# Side-chain replacements in a nanobody directed at a ribonuclease P protein

Target, the ribonuclease P protein component from Clostridia: MKNALKREKDFNYVFNKGKRVGCRTLTMVYAKSNELKVGFCVSKKHGKAVKRNYVKRVLRSAFHEYSKTLGDYYIAFIPKIRDTYCLKEISKDMQYLFSKENLFK

Starting nanobody binder, numbered sequentially rather than by an antibody scheme: EVQLVESGGGVVQPGGSLRLSCAASGSISNILPSAWYRQAPGKQRELVALITAYGNTYSADSVKGRFTISRVNAKDTVYLQMNSLRPEDTALYYCYMRSLEGGRYIDYWGQGTLVTVSS

Computed backbone of the complex, before any changes:
Amino acid sequence: MKNALKREKDFNYVFNKGKRVGCRTLTMVYAKSNELKVGFCVSKKHGKAVKRNYVKRVLRSAFHEYSKTLGDYYIAFIPKIRDTYCLKEISKDMQYLFSKENLFK
Amino acid sequence: EVQLVESGGGVVQPGGSLRLSCAASGSISNILPSAWYRQAPGKQRELVALITAYGNTYSADSVKGRFTISRVNAKDTVYLQMNSLRPEDTALYYCYMRSLEGGRYIDYWGQGTLVTVSS
Repeated sequence: MKNALKREKDFNYVFNKGKRVGCRTLTMVYAKSNELKVGFCVSKKHGKAVKRNYVKRVLRSAFHEYSKTLGDYYIAFIPKIRDTYCLKEISKDMQYLFSKENLFK
Repeated sequence: EVQLVESGGGVVQPGGSLRLSCAASGSISNILPSAWYRQAPGKQRELVALITAYGNTYSADSVKGRFTISRVNAKDTVYLQMNSLRPEDTALYYCYMRSLEGGRYIDYWGQGTLVTVSS
């Protein structure tokens, strides 16, 4: 797995030390680190297993448009609760958040 | 082997304009983002502008309002329109593209085209 944020301690680090920034479809929590890692916080509130896997797939696809262009951060994305999750919308919102927080390298 | 080829660099006076072009020497399927980077002597390479597969754009604060990235519907050609050029914009400008081919991300870089802004 490429840039996955997997360990509970790494999630705890991001959530305890990170900056929270939101937009229409996403909340992003991030902290400076020595590598780029990303986690997608999709819970039962977002739907059943099939929908949760779809939402994760959309988030992962959108993130990987940018992964080469980002600096070294631990990042967690928490999607807002919505009926549908469009790749184009999510990608636009990720670009907005990365730009606003100066995460491009 | 596919290569990105930049063109349009040159010498221009302050306040002038240039339009950089970047094209692939062959076909690249499933291009995701394209971007322009620049590197001035003694400085780190920096992202200048980025366009996503869906047409969303980003420009660095240092060039916002002056530089515009765009892509032609052939998908293999990316432009950087540079207006109101300043001496600080002098740099080697690189084209970048990322593709997703057969489940793998492939990064393409150009050789760079030199832009010099001077009296």

All structures and binding effects described here are computed, not measured.

## Trial 1. A53R + N56T

Both replacements lie in the binder's CDR2, where Ala53 grazes target Glu65 and Asn56 rests against target Lys92. Adding A53R + N56T to the binder should make predicted binding tighter than in the starting design. Arg53 forms a salt bridge with the helical Glu65, while Thr56 keeps the Lys92 contact. The new charge pair is the likeliest cause, although the replacements are not tested separately. This variant becomes the reference, the best design so far.

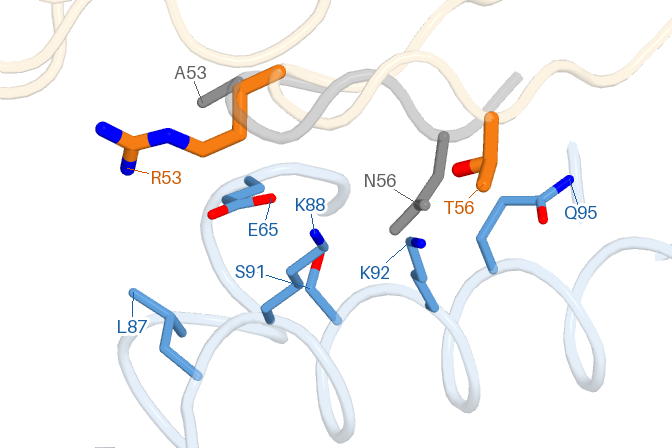
A53R + N56T near target Glu65, Lys92 and Gln95, with old side chains gray, new ones orange and target residues blue. In every panel, a dashed line is a polar contact in that particular model; the text counts only contacts that most of the models share.

## Trial 2. S34M + Y54F

Binder Ser34, in CDR1, has no steady target contact; Tyr54, in CDR2, lies against the target's helical Lys88, Ser91 and Lys92. The likely effect of S34M + Y54F is that computed binding gets stronger. Met34 also stays clear of the target, while Phe54 meets Leu87, Lys88 and Ser91. A ring without a hydroxyl may better suit the leucine and the hydrocarbon stem of the lysine. Both replacements enter the reference.

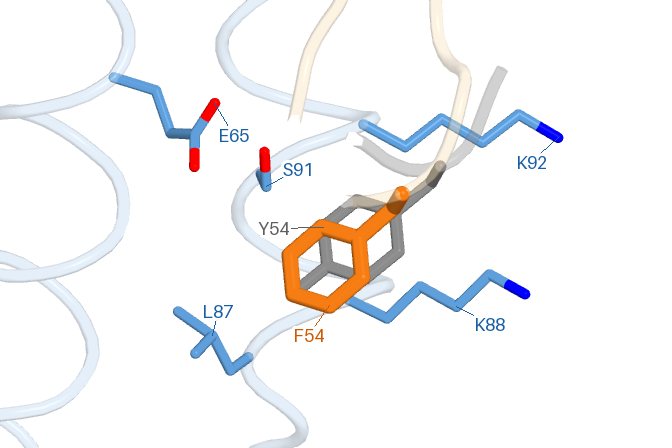
Y54F beside target Leu87, Lys88, Ser91 and Lys92.

## Trial 3. T52G + R98Q

Binder Thr52, in CDR2, contacts target Glu65 and Tyr66. Arg98, in CDR3, hydrogen-bonds to target Ser67 and the backbone of His64. Against the target, T52G + R98Q makes for a worse binder in the predictions. Both new residues only brush the surface. Glutamine is shorter than arginine and uncharged, and the missing hydrogen bonds plausibly account for the decline. The reference stands.

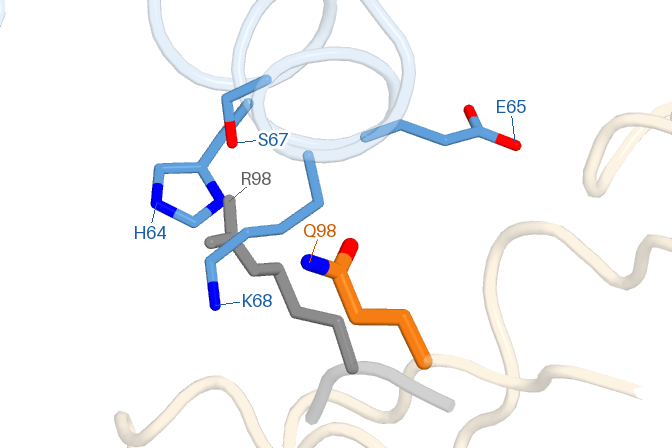
R98Q beside target His64, Glu65, Ser67 and Lys68.

## Trial 4. P33V + R53S

Binder Pro33, in CDR1, sits against target Glu65, while Arg53 salt-bridges that residue and hydrogen-bonds to target Ser61. P33V + R53S appears to impair modelled binding severely. Val33 and Ser53 hardly reach Glu65. Serine has neither the length nor the charge to replace the salt bridge, which is probably the main loss. Neither replacement is kept.

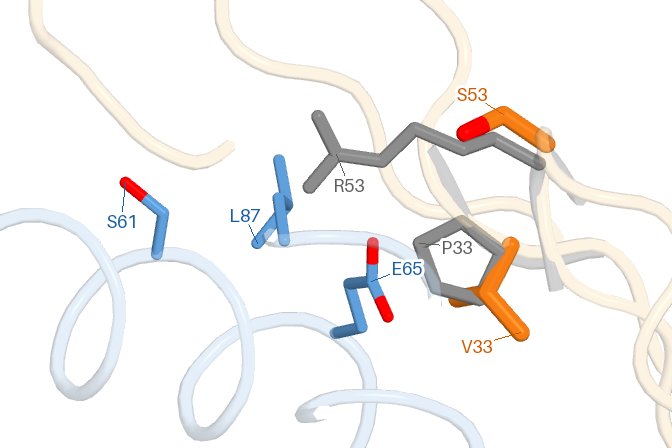
P33V + R53S near target Ser61, Glu65 and Leu87.

## Trial 5. Y58L + Y96R

Binder Tyr58, in CDR2, spans target Gln95, Ser99 and the loop residue Phe104; Tyr96, in CDR3, lies on target Lys68. Adding Y58L + Y96R should make predicted binding much weaker. Leu58 retains only Phe104, and the binder's framework Leu47 loses its hold on target Phe104 and Lys105. Arg96 still meets Lys68 but brings a like charge to it. Either reduced coverage or repulsion could be responsible, and the reference is unchanged.

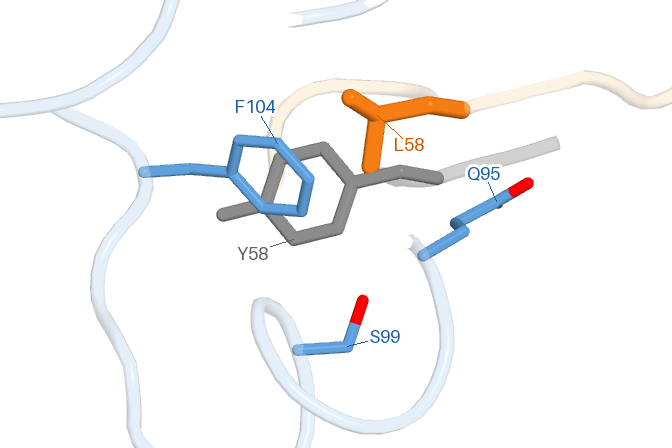
Y58L beside target Gln95, Ser99 and Phe104.

## Trial 6. L50G + T56N

In the binder's CDR2, Leu50 covers target Tyr66 and Thr69, and Thr56 touches target Gln95. The likely effect of L50G + T56N is that computed binding gets weaker. Gly50 makes no lasting contact, and Asn56 rests on target Lys92. Binder Tyr58 picks up Tyr66 and Thr69, but apparently cannot make up for the missing hydrophobic side chain. The pair is discarded.

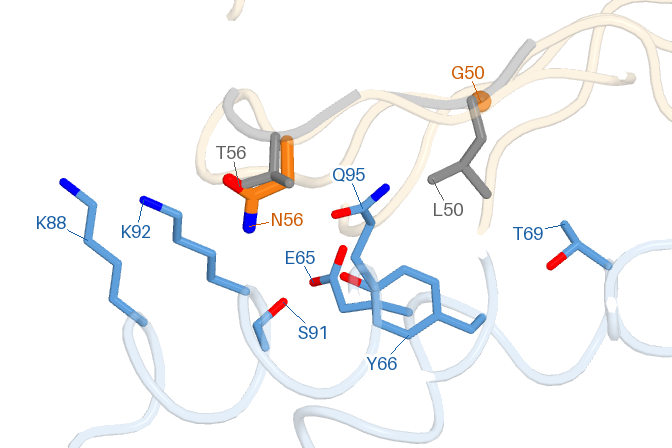
L50G + T56N near target Tyr66, Thr69, Lys92 and Gln95.

## Trial 7. R53G + Y58F

Binder Arg53 engages target Ser61 and Glu65, and Tyr58 lies across target Gln95, Ser99 and Phe104. Against the target, R53G + Y58F is predicted to make a far worse binder. Phe58 preserves the tyrosine's contacts, whereas Gly53 keeps only a backbone hydrogen bond to Glu65. This points to removal of the arginine as the larger cost. The reference stays.

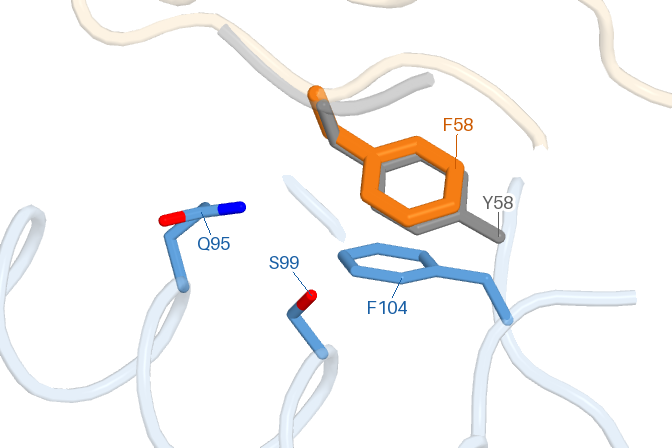
Y58F beside target Gln95, Ser99 and Phe104.

## Trial 8. P33Q + Y96Q

Binder Pro33 contacts target Glu65, and Tyr96 contacts target Lys68. P33Q + Y96Q appears to impair predicted binding greatly. The variant cannot be placed on the target with confidence, so its contacts offer no explanation. Exchanging rings for flexible polar chains may loosen the fit, and neither replacement is carried forward.

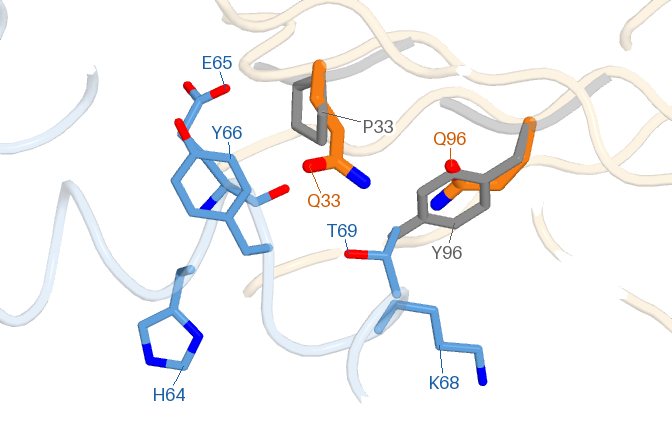
P33Q + Y96Q laid onto the earlier design's pose, near target Glu65 and Lys68.

## Trial 9. R53N + Y105H

Binder Arg53 pairs with target Glu65 and hydrogen-bonds to Ser61; Tyr105, in CDR3, leans on target His64. Adding R53N + Y105H should make modelled binding much weaker. His105 maintains the His64 contact, but Asn53 scarcely meets Glu65. As with serine and glycine, a short neutral residue seems unable to stand in for arginine. The reference is retained.

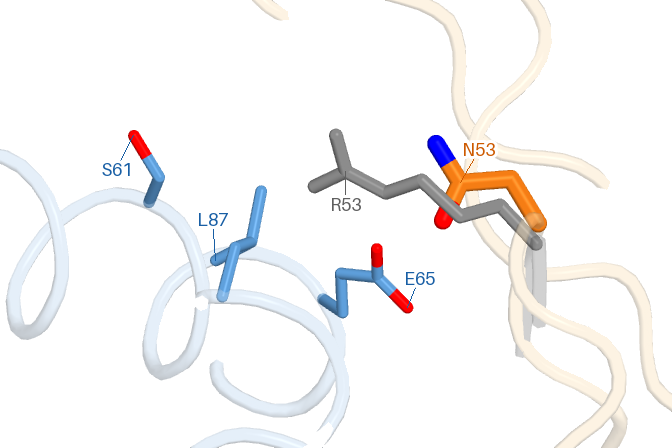
R53N near target Ser61, Glu65 and Leu87.

## Trial 10. T52G + Y58H

Binder Thr52 touches target Glu65 and Tyr66, and Tyr58 touches target Gln95, Ser99 and Phe104. The likely effect of T52G + Y58H is that computed binding gets stronger. His58 stays against Ser99 and Phe104 and adds a hydrogen bond to Ser99, which may reward a smaller, polar ring. Gly52 makes little contact, but binder Leu50 now extends to Gln95 and Phe104. Both replacements enter the reference, and the result suggests that R98Q was the liability in trial 3.

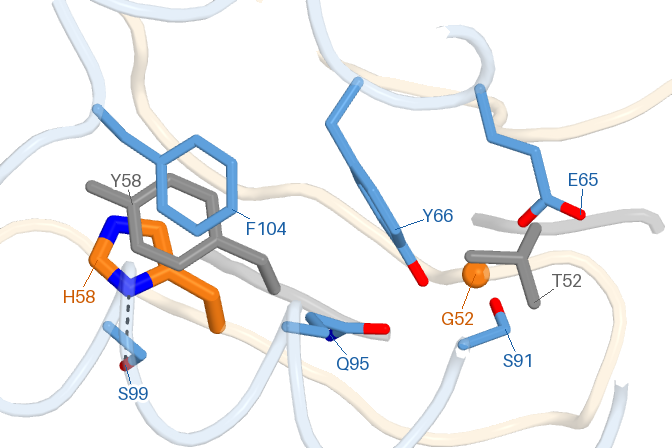
T52G + Y58H near target Tyr66, Gln95, Ser99 and Phe104.

## Trial 11. L50G + T56I

Binder Leu50 now covers target Tyr66, Thr69, Gln95 and Phe104. Thr56 touches target Lys92 and hydrogen-bonds to Gln95 through both backbone and side chain. Against the target, L50G + T56I makes for a far worse binder in the predictions. Gly50 abandons the leucine's contacts, Ile56 keeps the backbone bond but lacks a hydroxyl, and binder His58 trades its bond to target Ser99 for one to Gln95. Lost hydrophobic packing probably contributes heavily. The reference stands.

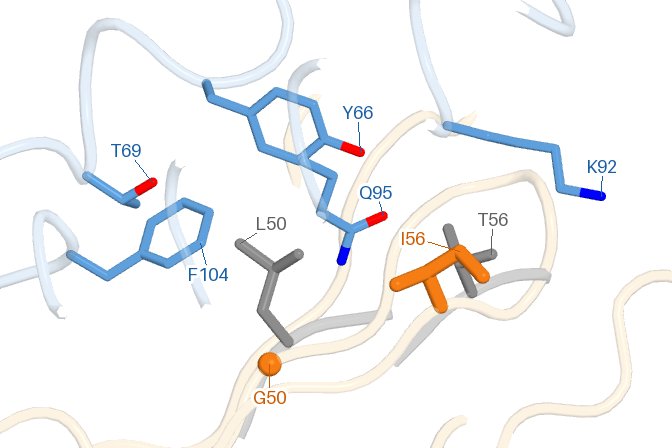
L50G + T56I near target Tyr66, Thr69, Lys92, Gln95 and Phe104.

## Trial 12. L32R + L50I

Binder Leu32, in CDR1, rests on target Glu65, and Leu50 on target Tyr66, Thr69, Gln95 and Phe104. L32R + L50I appears to impair modelled binding. Arg32 gains a salt bridge to Glu65, while Ile50 loses only Gln95, so the contacts do not readily explain the result. Isoleucine's branching may fit less well, or a further positive charge may add little where binder Arg53 already pairs with Glu65. Neither is kept.

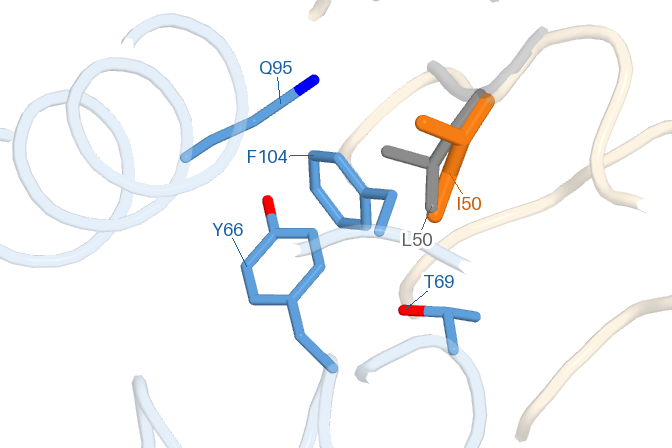
L50I beside target Tyr66, Thr69, Gln95 and Phe104.

## Trial 13. L50K + R53Q

Binder Leu50 fills the patch around target Tyr66 and Phe104, and Arg53 salt-bridges target Glu65. Adding L50K + R53Q should make predicted binding much weaker. No reliable pose emerges. The variant presumably suffers from putting a charge on a largely nonpolar patch while removing the charge opposite Glu65. The reference is unchanged.

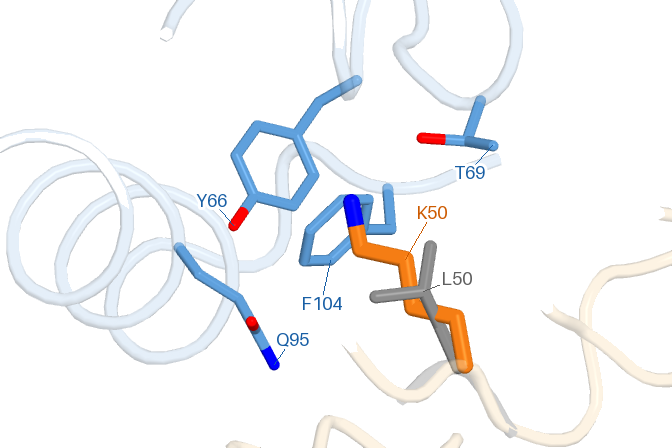
L50K laid onto the earlier design's pose, beside target Tyr66, Thr69, Gln95 and Phe104.

## Trial 14. L32F + Y105I

Binder Leu32 contacts target Glu65, and Tyr105 contacts target His64. The likely effect of L32F + Y105I is that computed binding gets weaker. Both new side chains keep these partners, but binder Tyr96 leaves target Thr69 and binder Asp107 leaves target Lys68. A shift in CDR3 is possible, though the contacts give no clear cause. The pair is discarded.

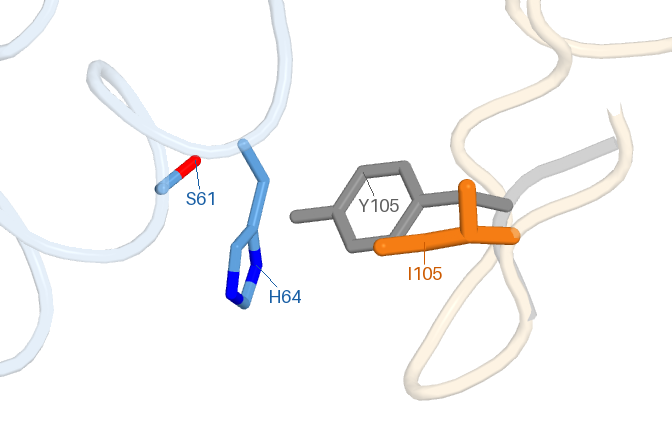
Y105I near target Ser61 and His64.

## Trial 15. L50S + Y105R

Binder Leu50 lies on target Tyr66, Thr69, Gln95 and Phe104, and Tyr105 on target His64. Against the target, L50S + Y105R is predicted to make a far worse binder. The pose is too uncertain for contacts to be read. A small polar serine would likely leave the leucine's patch unfilled, as glycine does. The reference stays.

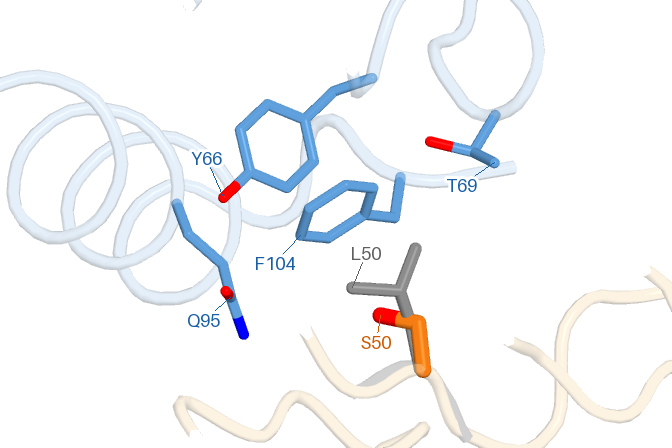
L50S laid onto the earlier design's pose, beside target Tyr66, Thr69, Gln95 and Phe104.

## Trial 16. P33L + Y105R

Binder Pro33 touches target Glu65, and Tyr105 touches target His64. P33L + Y105R appears to have little or no effect on predicted binding. Leu33 contacts target Tyr66 instead, as binder Leu50 loses it, and Arg105 remains against His64. Both positions seem to accept these substitutes, which implicates L50S in trial 15. With no clear gain, the reference is retained.

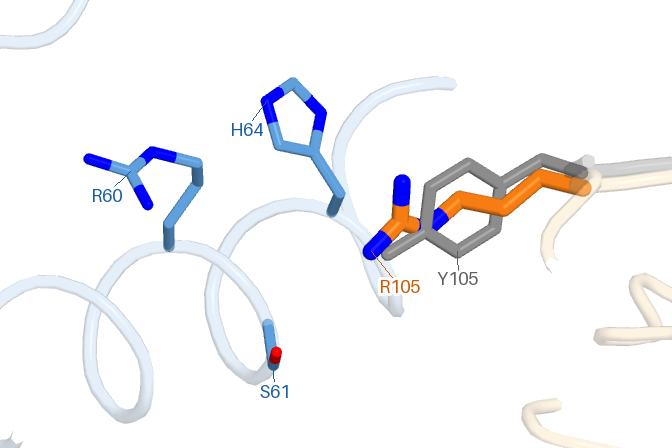
Y105R near target Arg60, Ser61 and His64.

## Trial 17. F54M + Y105G

Binder Phe54 lies along target Leu87, Lys88, Ser91 and Lys92, and Tyr105 against target His64. Adding F54M + Y105G should make modelled binding much weaker. Met54 reaches only the lysines, and Gly105 has no steady partner. Each site probably needs more surface than its new residue offers, though their shares cannot be separated. Neither replacement is kept.

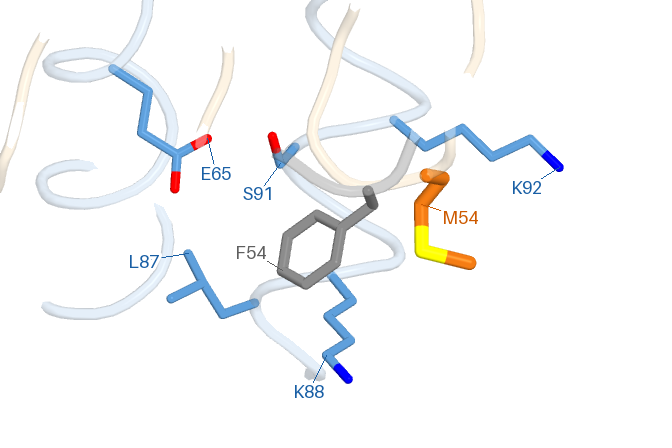
F54M beside target Leu87, Lys88, Ser91 and Lys92.

## Trial 18. F54Y + R98Q

Binder Phe54 contacts the target helix from Leu87 to Lys92, and Arg98 hydrogen-bonds to target Ser67 and the His64 backbone. The likely effect of F54Y + R98Q is that computed binding gets weaker. Tyr54 gives up Leu87, and Gln98 again forms no hydrogen bond to the target. A new salt bridge between binder Asp107 and target Lys68 apparently does not offset these losses. The reference stands.

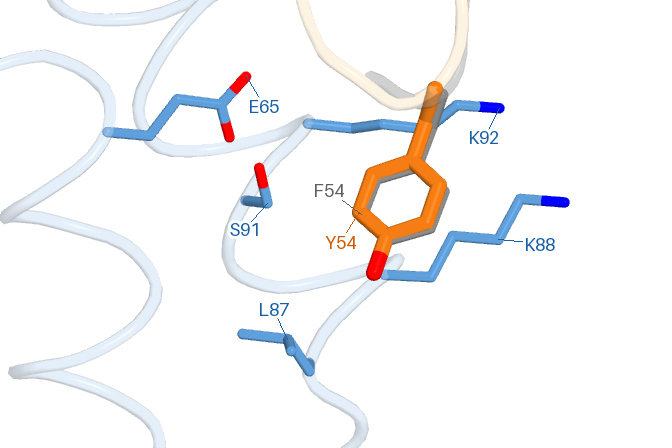
F54Y beside target Leu87, Lys88, Ser91 and Lys92.

## Trial 19. L32D + R98E

Binder Leu32 rests on target Glu65, and Arg98 bonds to target His64 and Ser67. Against the target, L32D + R98E makes for a far worse binder in the predictions. Asp32 places a negative charge close to Glu65, and Glu98 hydrogen-bonds to His64 but not Ser67. Binder Leu47 and Leu50 also lose target Phe104. Repulsion near Glu65 plausibly unsettles the wider interface, and the pair is discarded.

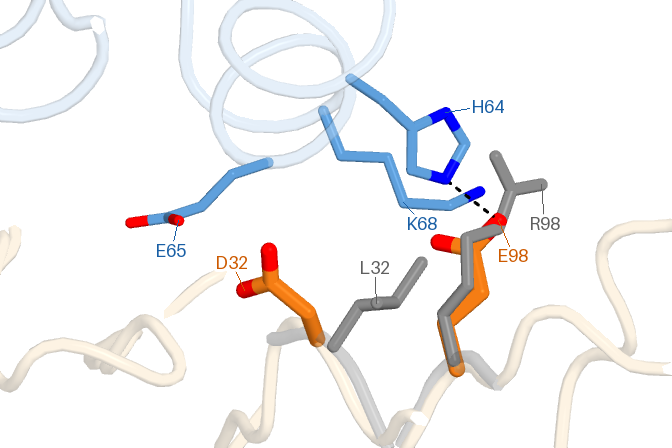
L32D + R98E near target His64, Glu65 and Lys68, with the old binder laid onto the new pose.

## The final design and what the target favors

The best design is the reference from trial 10, carrying S34M + T52G + A53R + Y54F + N56T + Y58H. It is predicted to bind far better than the starting design, with a confidently modelled interface.

Final sequence: EVQLVESGGGVVQPGGSLRLSCAASGSISNILPMAWYRQAPGKQRELVALIGRFGTTHSADSVKGRFTISRVNAKDTVYLQMNSLRPEDTALYYCYMRSLEGGRYIDYWGQGTLVTVSS

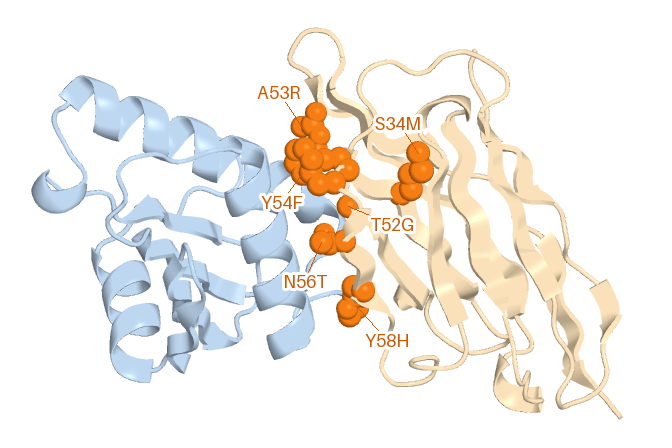
The whole final complex, with the target pale blue, the binder pale orange and side chains that differ from the start shown as orange spheres.

Because the replacements come in pairs, single-position preferences are inferences. The predictions most consistently favor arginine at binder position 53, paired with target Glu65, and leucine at 50, covering target Tyr66, Thr69, Gln95 and Phe104. Every variant that replaces either fares worse, as does every variant lacking Arg98, the hydrogen-bond donor to target His64 and Ser67.

Along the target helix from Leu87 to Ser99, the predictions favor a nonpolar ring at binder position 54, threonine at 56 to hydrogen-bond with Gln95, and histidine at 58 to bond with Ser99 while touching Phe104. Binder Tyr96 is best left against target Lys68. There is more latitude at binder position 52, which accepts glycine, and at 33 and 105, where leucine and arginine are tolerated together.

The predictions argue against acidic side chains near target Glu65, shorter neutral substitutes for binder Arg53 and Arg98, and small or charged residues at binder position 50. They also discourage a positive charge at position 96, opposite target Lys68, and removal of the side chain at 105 that covers target His64.